# Fitting a helical minibinder to a Rhodocyclales chemotaxis protein

The helices at this site mix leucine, isoleucine and valine with histidine, glutamine and charged side chains. A binder has to cover the greasy surface without taking water away from polar groups and leaving them unpartnered.

The target was a chemotaxis protein from Rhodocyclales, possibly just one domain of it: MQNELNGLSALSAAAWEIEAHVSNVERLGAGLGALAALLQASDEEMTMGHSDIPVLHGVGCLVEALGLRIRAHGAQIGDHAHQIRVMSNAGTQS

The starting design was an 87-residue minibinder with two helices: MSKKDKKLKKIAKKLKAKFKAIVDEFDEAKRVIEKILKENFADEEEPNELVEALIEALNAVGDALEKNESLLDAIVDALDKQDKKKK

Predicted structure:
Amino acid sequence: MQNELNGLSALSAAAWEIEAHVSNVERLGAGLGALAALLQASDEEMTMGHSDIPVLHGVGCLVEALGLRIRAHGAQIGDHAHQIRVMSNAGTQS
Amino acid sequence: MSKKDKKLKKIAKKLKAKFKAIVDEFDEAKRVIEKILKENFADEEEPNELVEALIEALNAVGDALEKNESLLDAIVDALDKQDKKKK
Repeated sequence: MQNELNGLSALSAAAWEIEAHVSNVERLGAGLGALAALLQASDEEMTMGHSDIPVLHGVGCLVEALGLRIRAHGAQIGDHAHQIRVMSNAGTQS
Repeated sequence: MSKKDKKLKKIAKKLKAKFKAIVDEFDEAKRVIEKILKENFADEEEPNELVEALIEALNAVGDALEKNESLLDAIVDALDKQDKKKK
């Protein structure tokens, strides 16, 4: 049996799964960015009787930064997983 | 082939290190955000819909990151098994 081909096939499958899940992480990061915009725009309609506007705006800024970092890291992870998949498939072209 | 396997292992370890950094950063940011939300909204008479949506989104991102971390561990383990069989 060709253990290297089986190992490369398992590696390619795992890398493919990571590429699929990273796409979901990137979309969730974009969703955090959309929520951040709503939080930053949130005002007196949502905070009647409380001075919560600076808190929601501040949390929005944190969520915006987090969303951007999640998308950036996701893209980097996706690039590396794609590279692994391509290298693994070069040995086992279907 | 051995050189190809070593390059794959190096890339996979870089990927694991990058993913751990994301997980650590996300966990810390989530903790800070949740603390702020708890301090300012935990005893509110009416739920804030944006706050609830944010909590749900943070949980969803955390779950997705956990799944990817498990898959990455499998990649590194498969590469380590290849090295041992060659020896």

All structures and effects on binding here came from computer prediction, and none was measured. The starting design could not be placed reliably on the target. Each variant was built on the best design so far and compared with it, and mutations always refer to the binder.

## 1. N48K/L72I

For N48K/L72I, the predicted binding verdict was unfavorable. The variant added a positive charge to the connecting loop and a beta-branched side chain to helix 2. Neither it nor its parent docked convincingly, so no contact could explain the decline, and it was dropped.

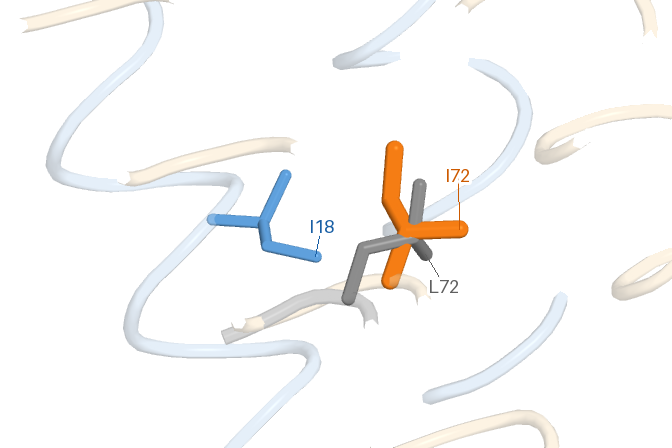
Close-up of L72I with target I18, showing the old side chain in gray, the new one in orange and the target in blue. In every panel, a dashed line is a polar contact in that particular model; the text goes by what most predictions agree on, which may be fewer bonds.

## 2. L8V/E25A/F26M

With L8V/E25A/F26M, predicted binding went down. Helix 1 lost some hydrophobic bulk, a negative charge and an aromatic ring. The placement remained too uncertain to say which loss mattered, and the starting design stayed.

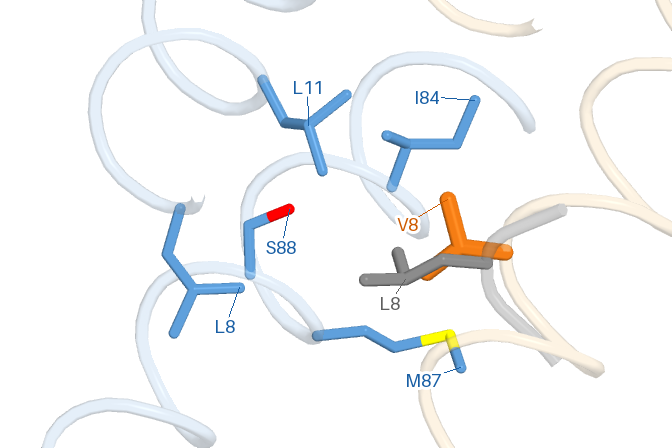
L8V with target L8, L11, I84, M87 and S88.

## 3. D5S/N40Y/I75V

The D5S/N40Y/I75V variant was predicted to bind about as well as the starting design. Removing an acid and adding a ring on helix 1, while shortening a helix 2 side chain, still gave no dependable binding mode. These mutations were not kept.

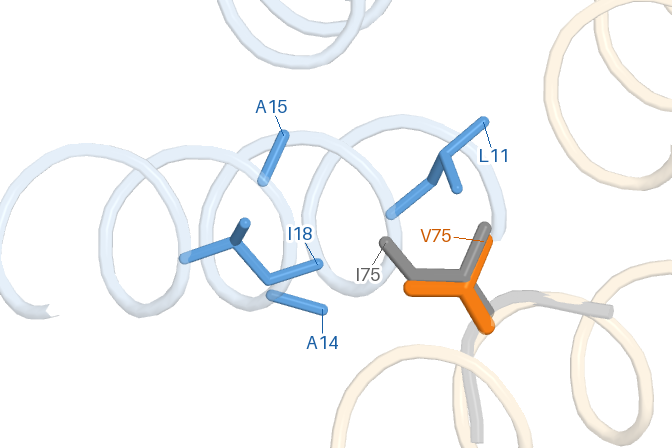
I75V with target L11, A14, A15 and I18.

## 4. L8K/K18F/I75L

For modelled binding, L8K/K18F/I75L was detrimental. A charged and a hydrophobic position on helix 1 traded character, and an isoleucine on helix 2 became its isomer. With no trustworthy interface to inspect, the cause stayed open and the variant was discarded.

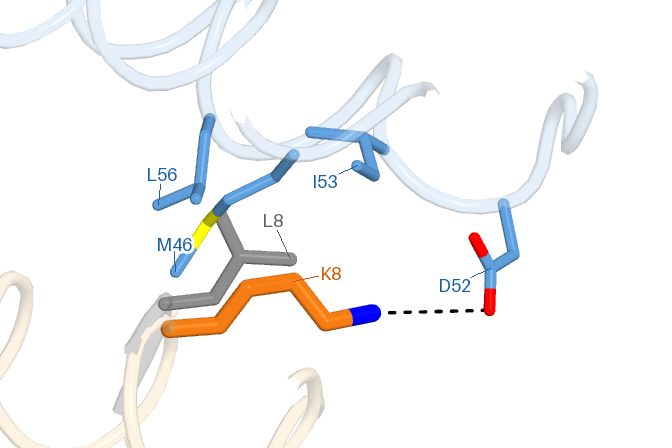
L8K with target M46, D52, I53 and L56, the old binder laid onto the new pose.

## 5. L8Y/E25R/V61S

The binder was altered by L8Y/E25R/V61S, and its predicted grip loosened. Helix 1 received a larger ring-bearing residue and a charge reversal, while helix 2 gained a small polar residue. Docking remained unresolved. Every variant replacing binder L8 had fared worse, though always with other mutations present, and the leucine stayed.

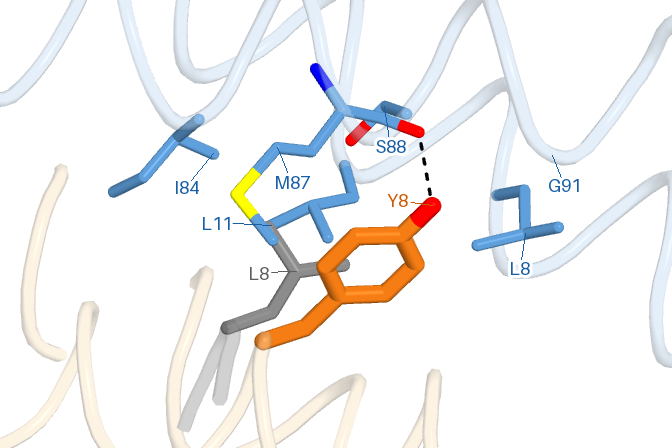
L8Y with target L8, L11, I84, M87, S88 and G91.

## 6. D5A/L58Y

The sequence containing D5A/L58Y was predicted to bind more loosely. Alanine generally suits a helix, while tyrosine needs more room than leucine and a partner for its hydroxyl. The uncertain structure could not show whether either effect applied, and the starting design was retained.

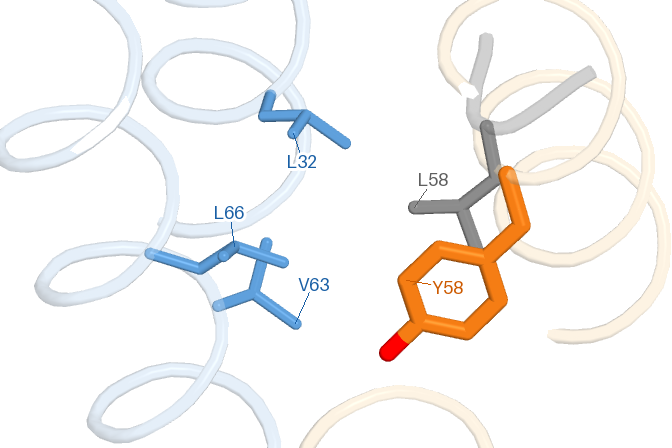
L58Y with target L32, V63 and L66.

## 7. E25D/L71A/D73K

For E25D/L71A/D73K, the computed verdict was neutral. It shortened an acid on helix 1, and trimmed a leucine and reversed a charge on helix 2. A tie between two designs without a settled position said little about what these sites would tolerate in a formed interface. Nothing was carried forward.

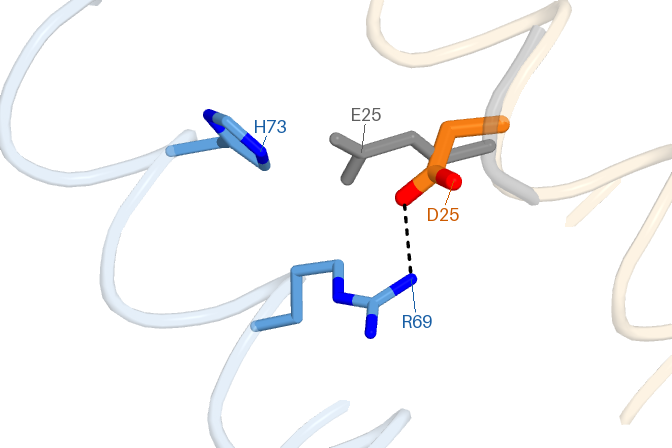
E25D with target R69 and H73.

## 8. K18D/L72V

With K18D/L72V, predicted binding went up sharply, and the binder took a well-defined position for the first time. On helix 1, the new D18 hydrogen-bonded to target H80. On helix 2, V72 only grazed target I18.

A carboxylate can accept a hydrogen bond from histidine, which lysine cannot do, so the aspartate plausibly helped fix the alignment. Valine's share could not be separated out. Both mutations entered the best design so far.

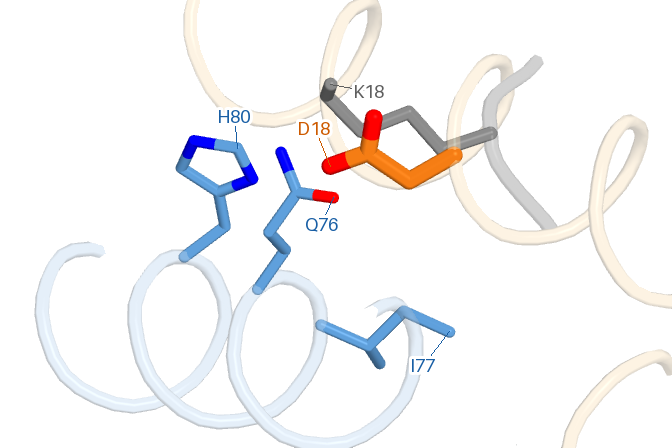
K18D with target Q76, I77 and H80.

## 9. D18E/V61K

Against the best design so far, the predicted binding of D18E/V61K was far worse, and the defined pose disappeared. Binder D18 had bonded to target H80, and binder V61 had rested against target L28 and L32. Lysine probably put a charge among those leucines, though the longer glutamate may also have misplaced the carboxylate. The variant was rejected.

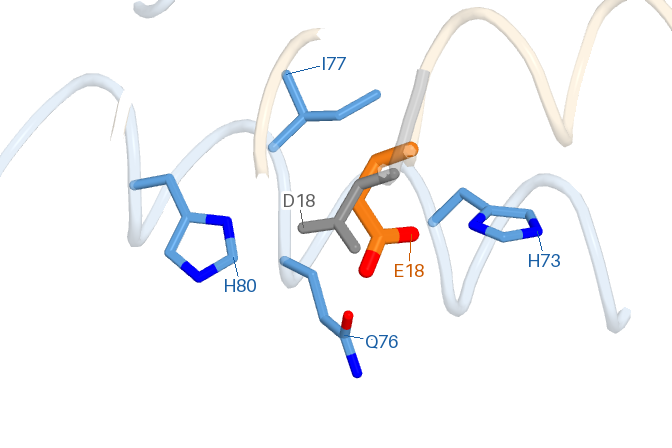
D18E with target H73, Q76, I77 and H80.

## 10. K7A/L15Y

In the prediction, K7A/L15Y was strongly detrimental to binding and left no reliable placement. On helix 1, K7 had lain against target M87, and L15 against target I77 and H80. Alanine may have been too short to replace lysine's hydrocarbon stem, or tyrosine too bulky for the leucine's space. Both original residues stayed.

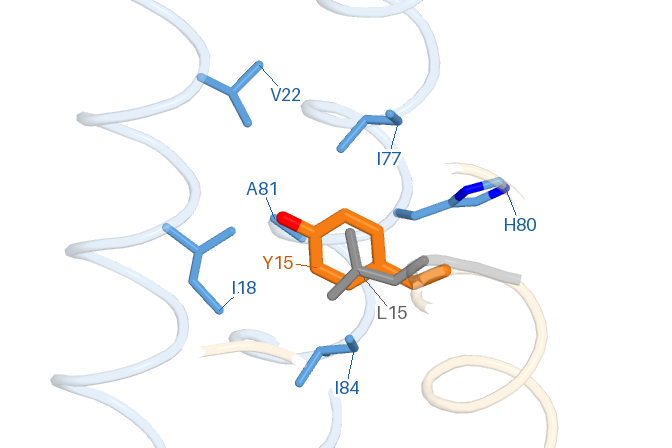
L15Y with target I18, V22, I77, H80, A81 and I84.

## 11. E25K/I33W

The binder was altered by E25K/I33W, and its modelled grip became much looser, with docking uncertain again. On helix 1, E25 had formed a salt bridge with target R69, and I33 had touched target L62. Lysine would be expected to repel that arginine, and tryptophan may have crowded the leucine. Neither was kept.

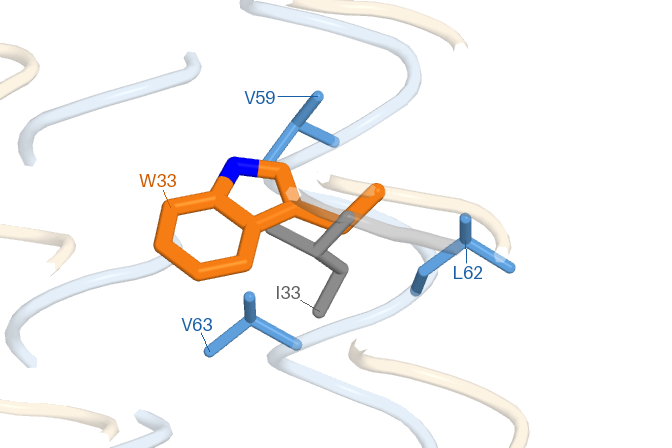
I33W with target V59, L62 and V63.

## 12. I11H/A57I

The sequence containing I11H/A57I bound more loosely in the model. Binder I11 had nestled against target H80, Q83 and I84. Histidine there contacted target Q83, I84 and M87 and hydrogen-bonded to target H80, while binder D18 lost its own bond to H80. On helix 2, A57 had brushed target L32 and L35, whereas isoleucine leaned firmly on L32.

The new hydrogen bond may simply have displaced a more useful one. The variant was set aside.

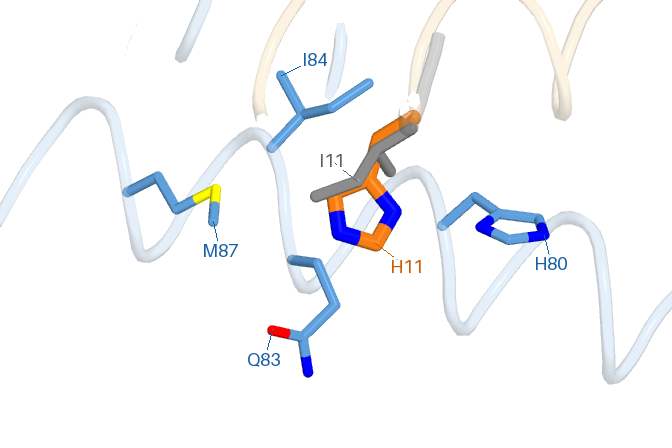
I11H with target H80, Q83, I84 and M87.

## 13. K4L/I22F/A78D

For K4L/I22F/A78D, the predicted verdict was strongly favorable. On helix 1, leucine at position 4 gave up lysine's hydrogen bond to the backbone of target M87, but kept touching that residue and reached target L8. F22 retained isoleucine's contacts with target I70 and H73 and extended to target V25 and I77. On helix 2, position 78 exchanged a faint contact with target L11 for one with target G7.

Binder E25, F26 and L58 also settled against target R69, I70 and L32, respectively. Fuller hydrophobic coverage was the likely benefit, although no mutation was tested alone. All three were carried forward.

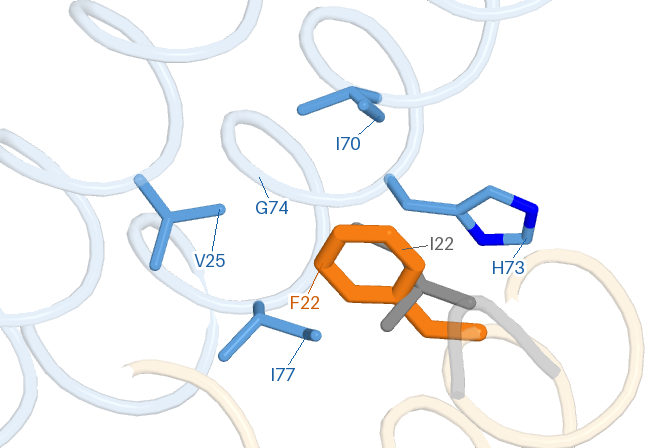
I22F with target V25, I70, H73, G74 and I77.

## 14. I11Q/I33L/N40L

With I11Q/I33L/N40L, all on helix 1, computed binding went down. Q11 hydrogen-bonded to target Q83 and stayed against target I84 and M87, but lost isoleucine's contact with target H80. L33 touched target V63 as well as L62, and L40 met target V55 as asparagine had.

Binder L15 gained target I84, but binder K7, E25 and F41 lost their packing against target M87, R69 and V55, respectively. As with histidine, a polar residue at position 11 apparently gained too little from its hydrogen bond. The variant was dropped.

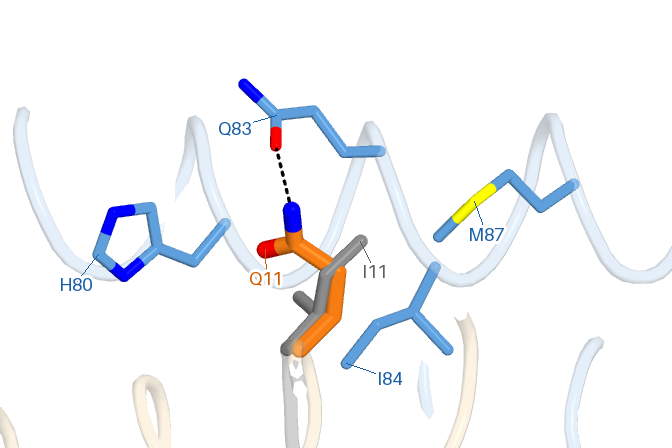
I11Q with target H80, Q83, I84 and M87.

## 15. A29S/R31K/L71A

The A29S/R31K/L71A variant was predicted to bind far worse than the best design so far. On helix 2, L71 had spanned target E17, I18 and H21, while alanine reached only I18. On helix 1, position 29 stayed against target L66, now with a hydroxyl, and position 31 had no consistent partner either way.

Binder D18 also lost its bond to target H80 and its packing against Q76, and binder F22 lost target V25. The gap left at position 71 was a plausible cause, as was serine beside a leucine. L71A had appeared in a neutral variant earlier, but that parent had no settled interface to lose. These mutations were discarded.

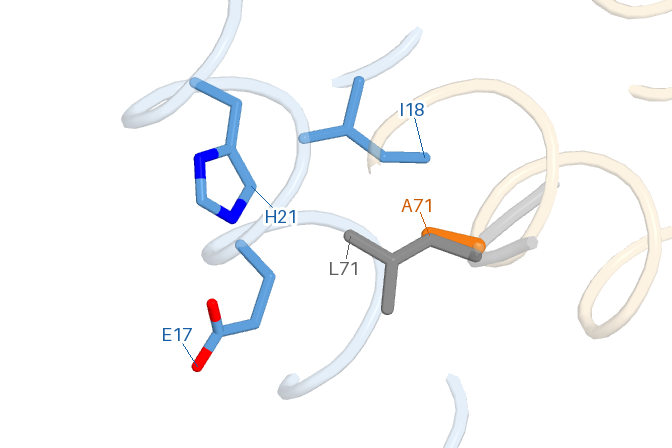
L71A with target E17, I18 and H21.

## 16. I11V/K86S

For predicted binding, I11V/K86S was roughly neutral. V11 kept isoleucine's contacts with target H80, I84 and M87, losing only Q83. Position 86, at the end of helix 2, had no lasting target contact as lysine or serine. Beside the histidine and glutamine results, this suggested that nonpolar character mattered more at position 11 than exact size. The best design so far was unchanged.

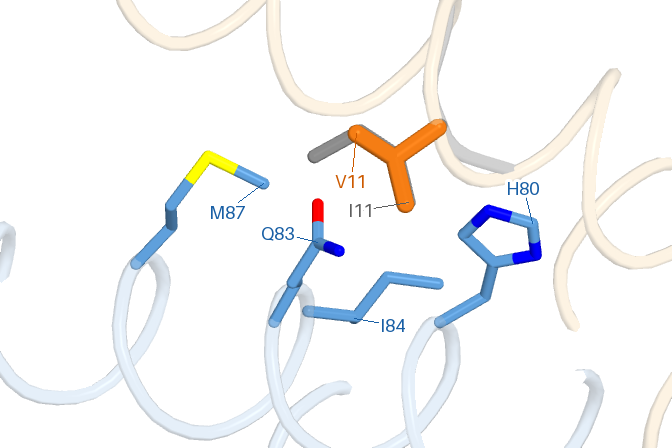
I11V with target H80, Q83, I84 and M87.

## 17. D18H/A21H/V51W

The binder was altered by D18H/A21H/V51W, and its predicted grip weakened. Binder D18 had hydrogen-bonded to target Q76 and H80. Histidine there bonded to target H73 and Q76 and touched I77, leaving H80 behind. Binder A21 and V51 had skimmed target H73 and L56, respectively, and their larger replacements found no stable partner. Binder L54 also lost target L35.

The result fitted the idea that a short acid aimed at target H80 was valuable, without isolating it. The variant was not kept.

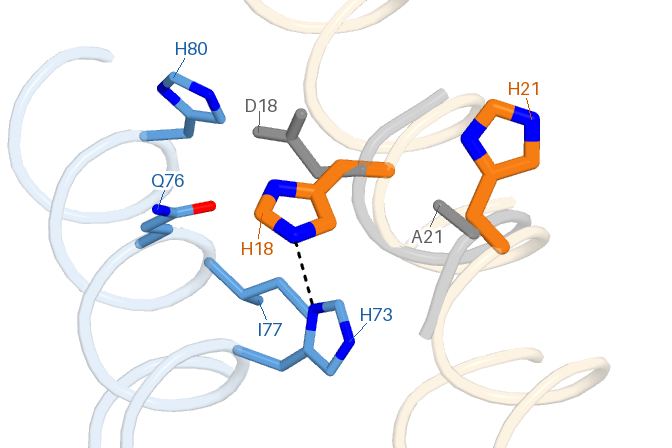
D18H and A21H with target H73, Q76, I77 and H80.

## 18. F22L/I33Y/A64V

The sequence containing F22L/I33Y/A64V was predicted to bind much more loosely. L22 kept target I70 and H73 but lacked phenylalanine's reach to V25 and I77. Y33 added a hydrogen bond to the backbone of target L62 and contacts with V63 and L66. On helix 2, V64 pressed against target L28, where alanine had only skirted V25 and L28.

Binder A53 and L58 meanwhile lost target L35 and L32. Losing the ring at position 22 probably hurt, and added bulk at 33 or 64 may have shifted helix 2. All three were rejected.

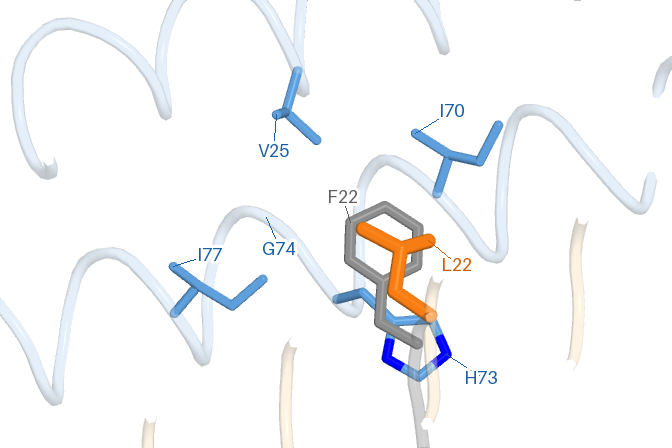
F22L with target V25, I70, H73, G74 and I77.

## 19. N68I/A74K/K85A

For N68I/A74K/K85A, all on helix 2, the modelled binding verdict was favorable. Binder N68 had touched target H21, and isoleucine kept that contact while adding target V22. K74 just reached target A10, where alanine had no regular partner, and position 85 stayed uninvolved.

Binder D18, L71 and I75 gained packing against target H80, A14 and I84, respectively, while binder F22 lost target I77 and binder L54 lost target L35. A nonpolar side chain beside target V22 was the most direct explanation, though it was not tested alone. All three mutations were kept.

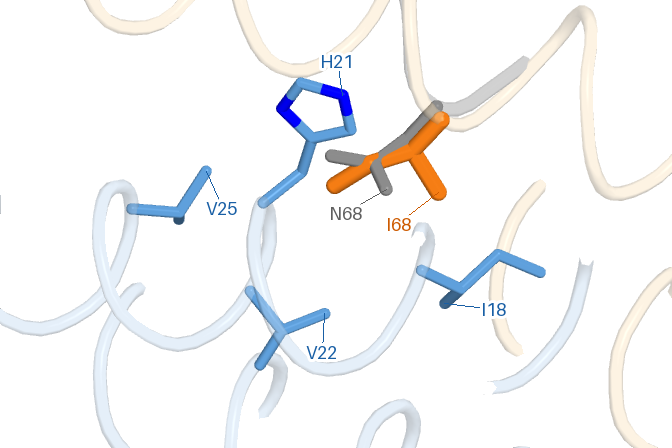
N68I with target I18, H21, V22 and V25.

## The final design and what this target wants

The best design overall carried K4L/K18D/I22F/N68I/L72V/A74K/A78D/K85A. It had a well-defined modelled interface and was predicted to bind far better than the start.

Its sequence was: MSKLDKKLKKIAKKLKADFKAFVDEFDEAKRVIEKILKENFADEEEPNELVEALIEALNAVGDALEKIESLVDKIVDDLDKQDKAKK

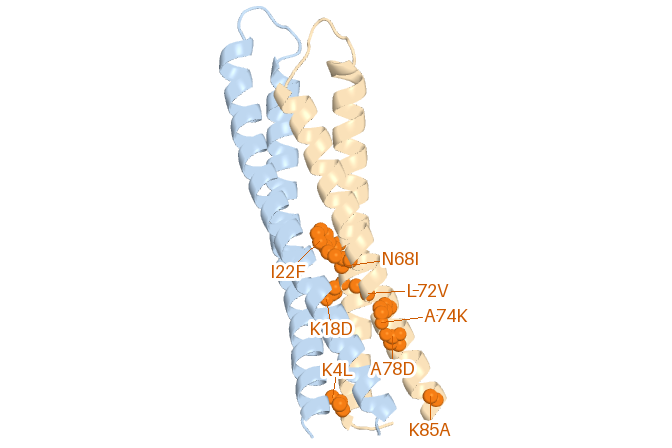
The whole final complex, with the target in pale blue, the binder in pale orange and side chains that differ from the start as orange spheres.

The predictions favored a long hydrophobic face across both binder helices, although every mutation was tested in company. On helix 1, L4, L8, I11 and L15 covered the stretch containing target I77, I84 and M87, and valine was tolerated at position 11. Binder F22 bridged target V25, I70 and H73, with binder F26, A29 and I33 continuing along target L66 and L62.

On helix 2, the favored design placed L58 and V61 against target L32 and L28, and I68 against target H21 and V22. Binder L71 and I75 covered the region from target L11 to I18.

The predictions also favored two acids on the binder: a short aspartate at 18 for target Q76 and H80, and a glutamate at 25 for target R69 and H73. Binder K86 formed a salt bridge with target E4 in the final model, but it had been replaced earlier without apparent cost.

Variants were predicted to fare worse when they carried polar residues at binder positions 11 or 61, positive charge at 25, large rings at 15 or 33, or smaller side chains at 22 or 71 in a formed interface. Extra hydrogen bonds did not make up for disturbed packing, so the predictions favored keeping the nonpolar fit intact and the two acids on their partners.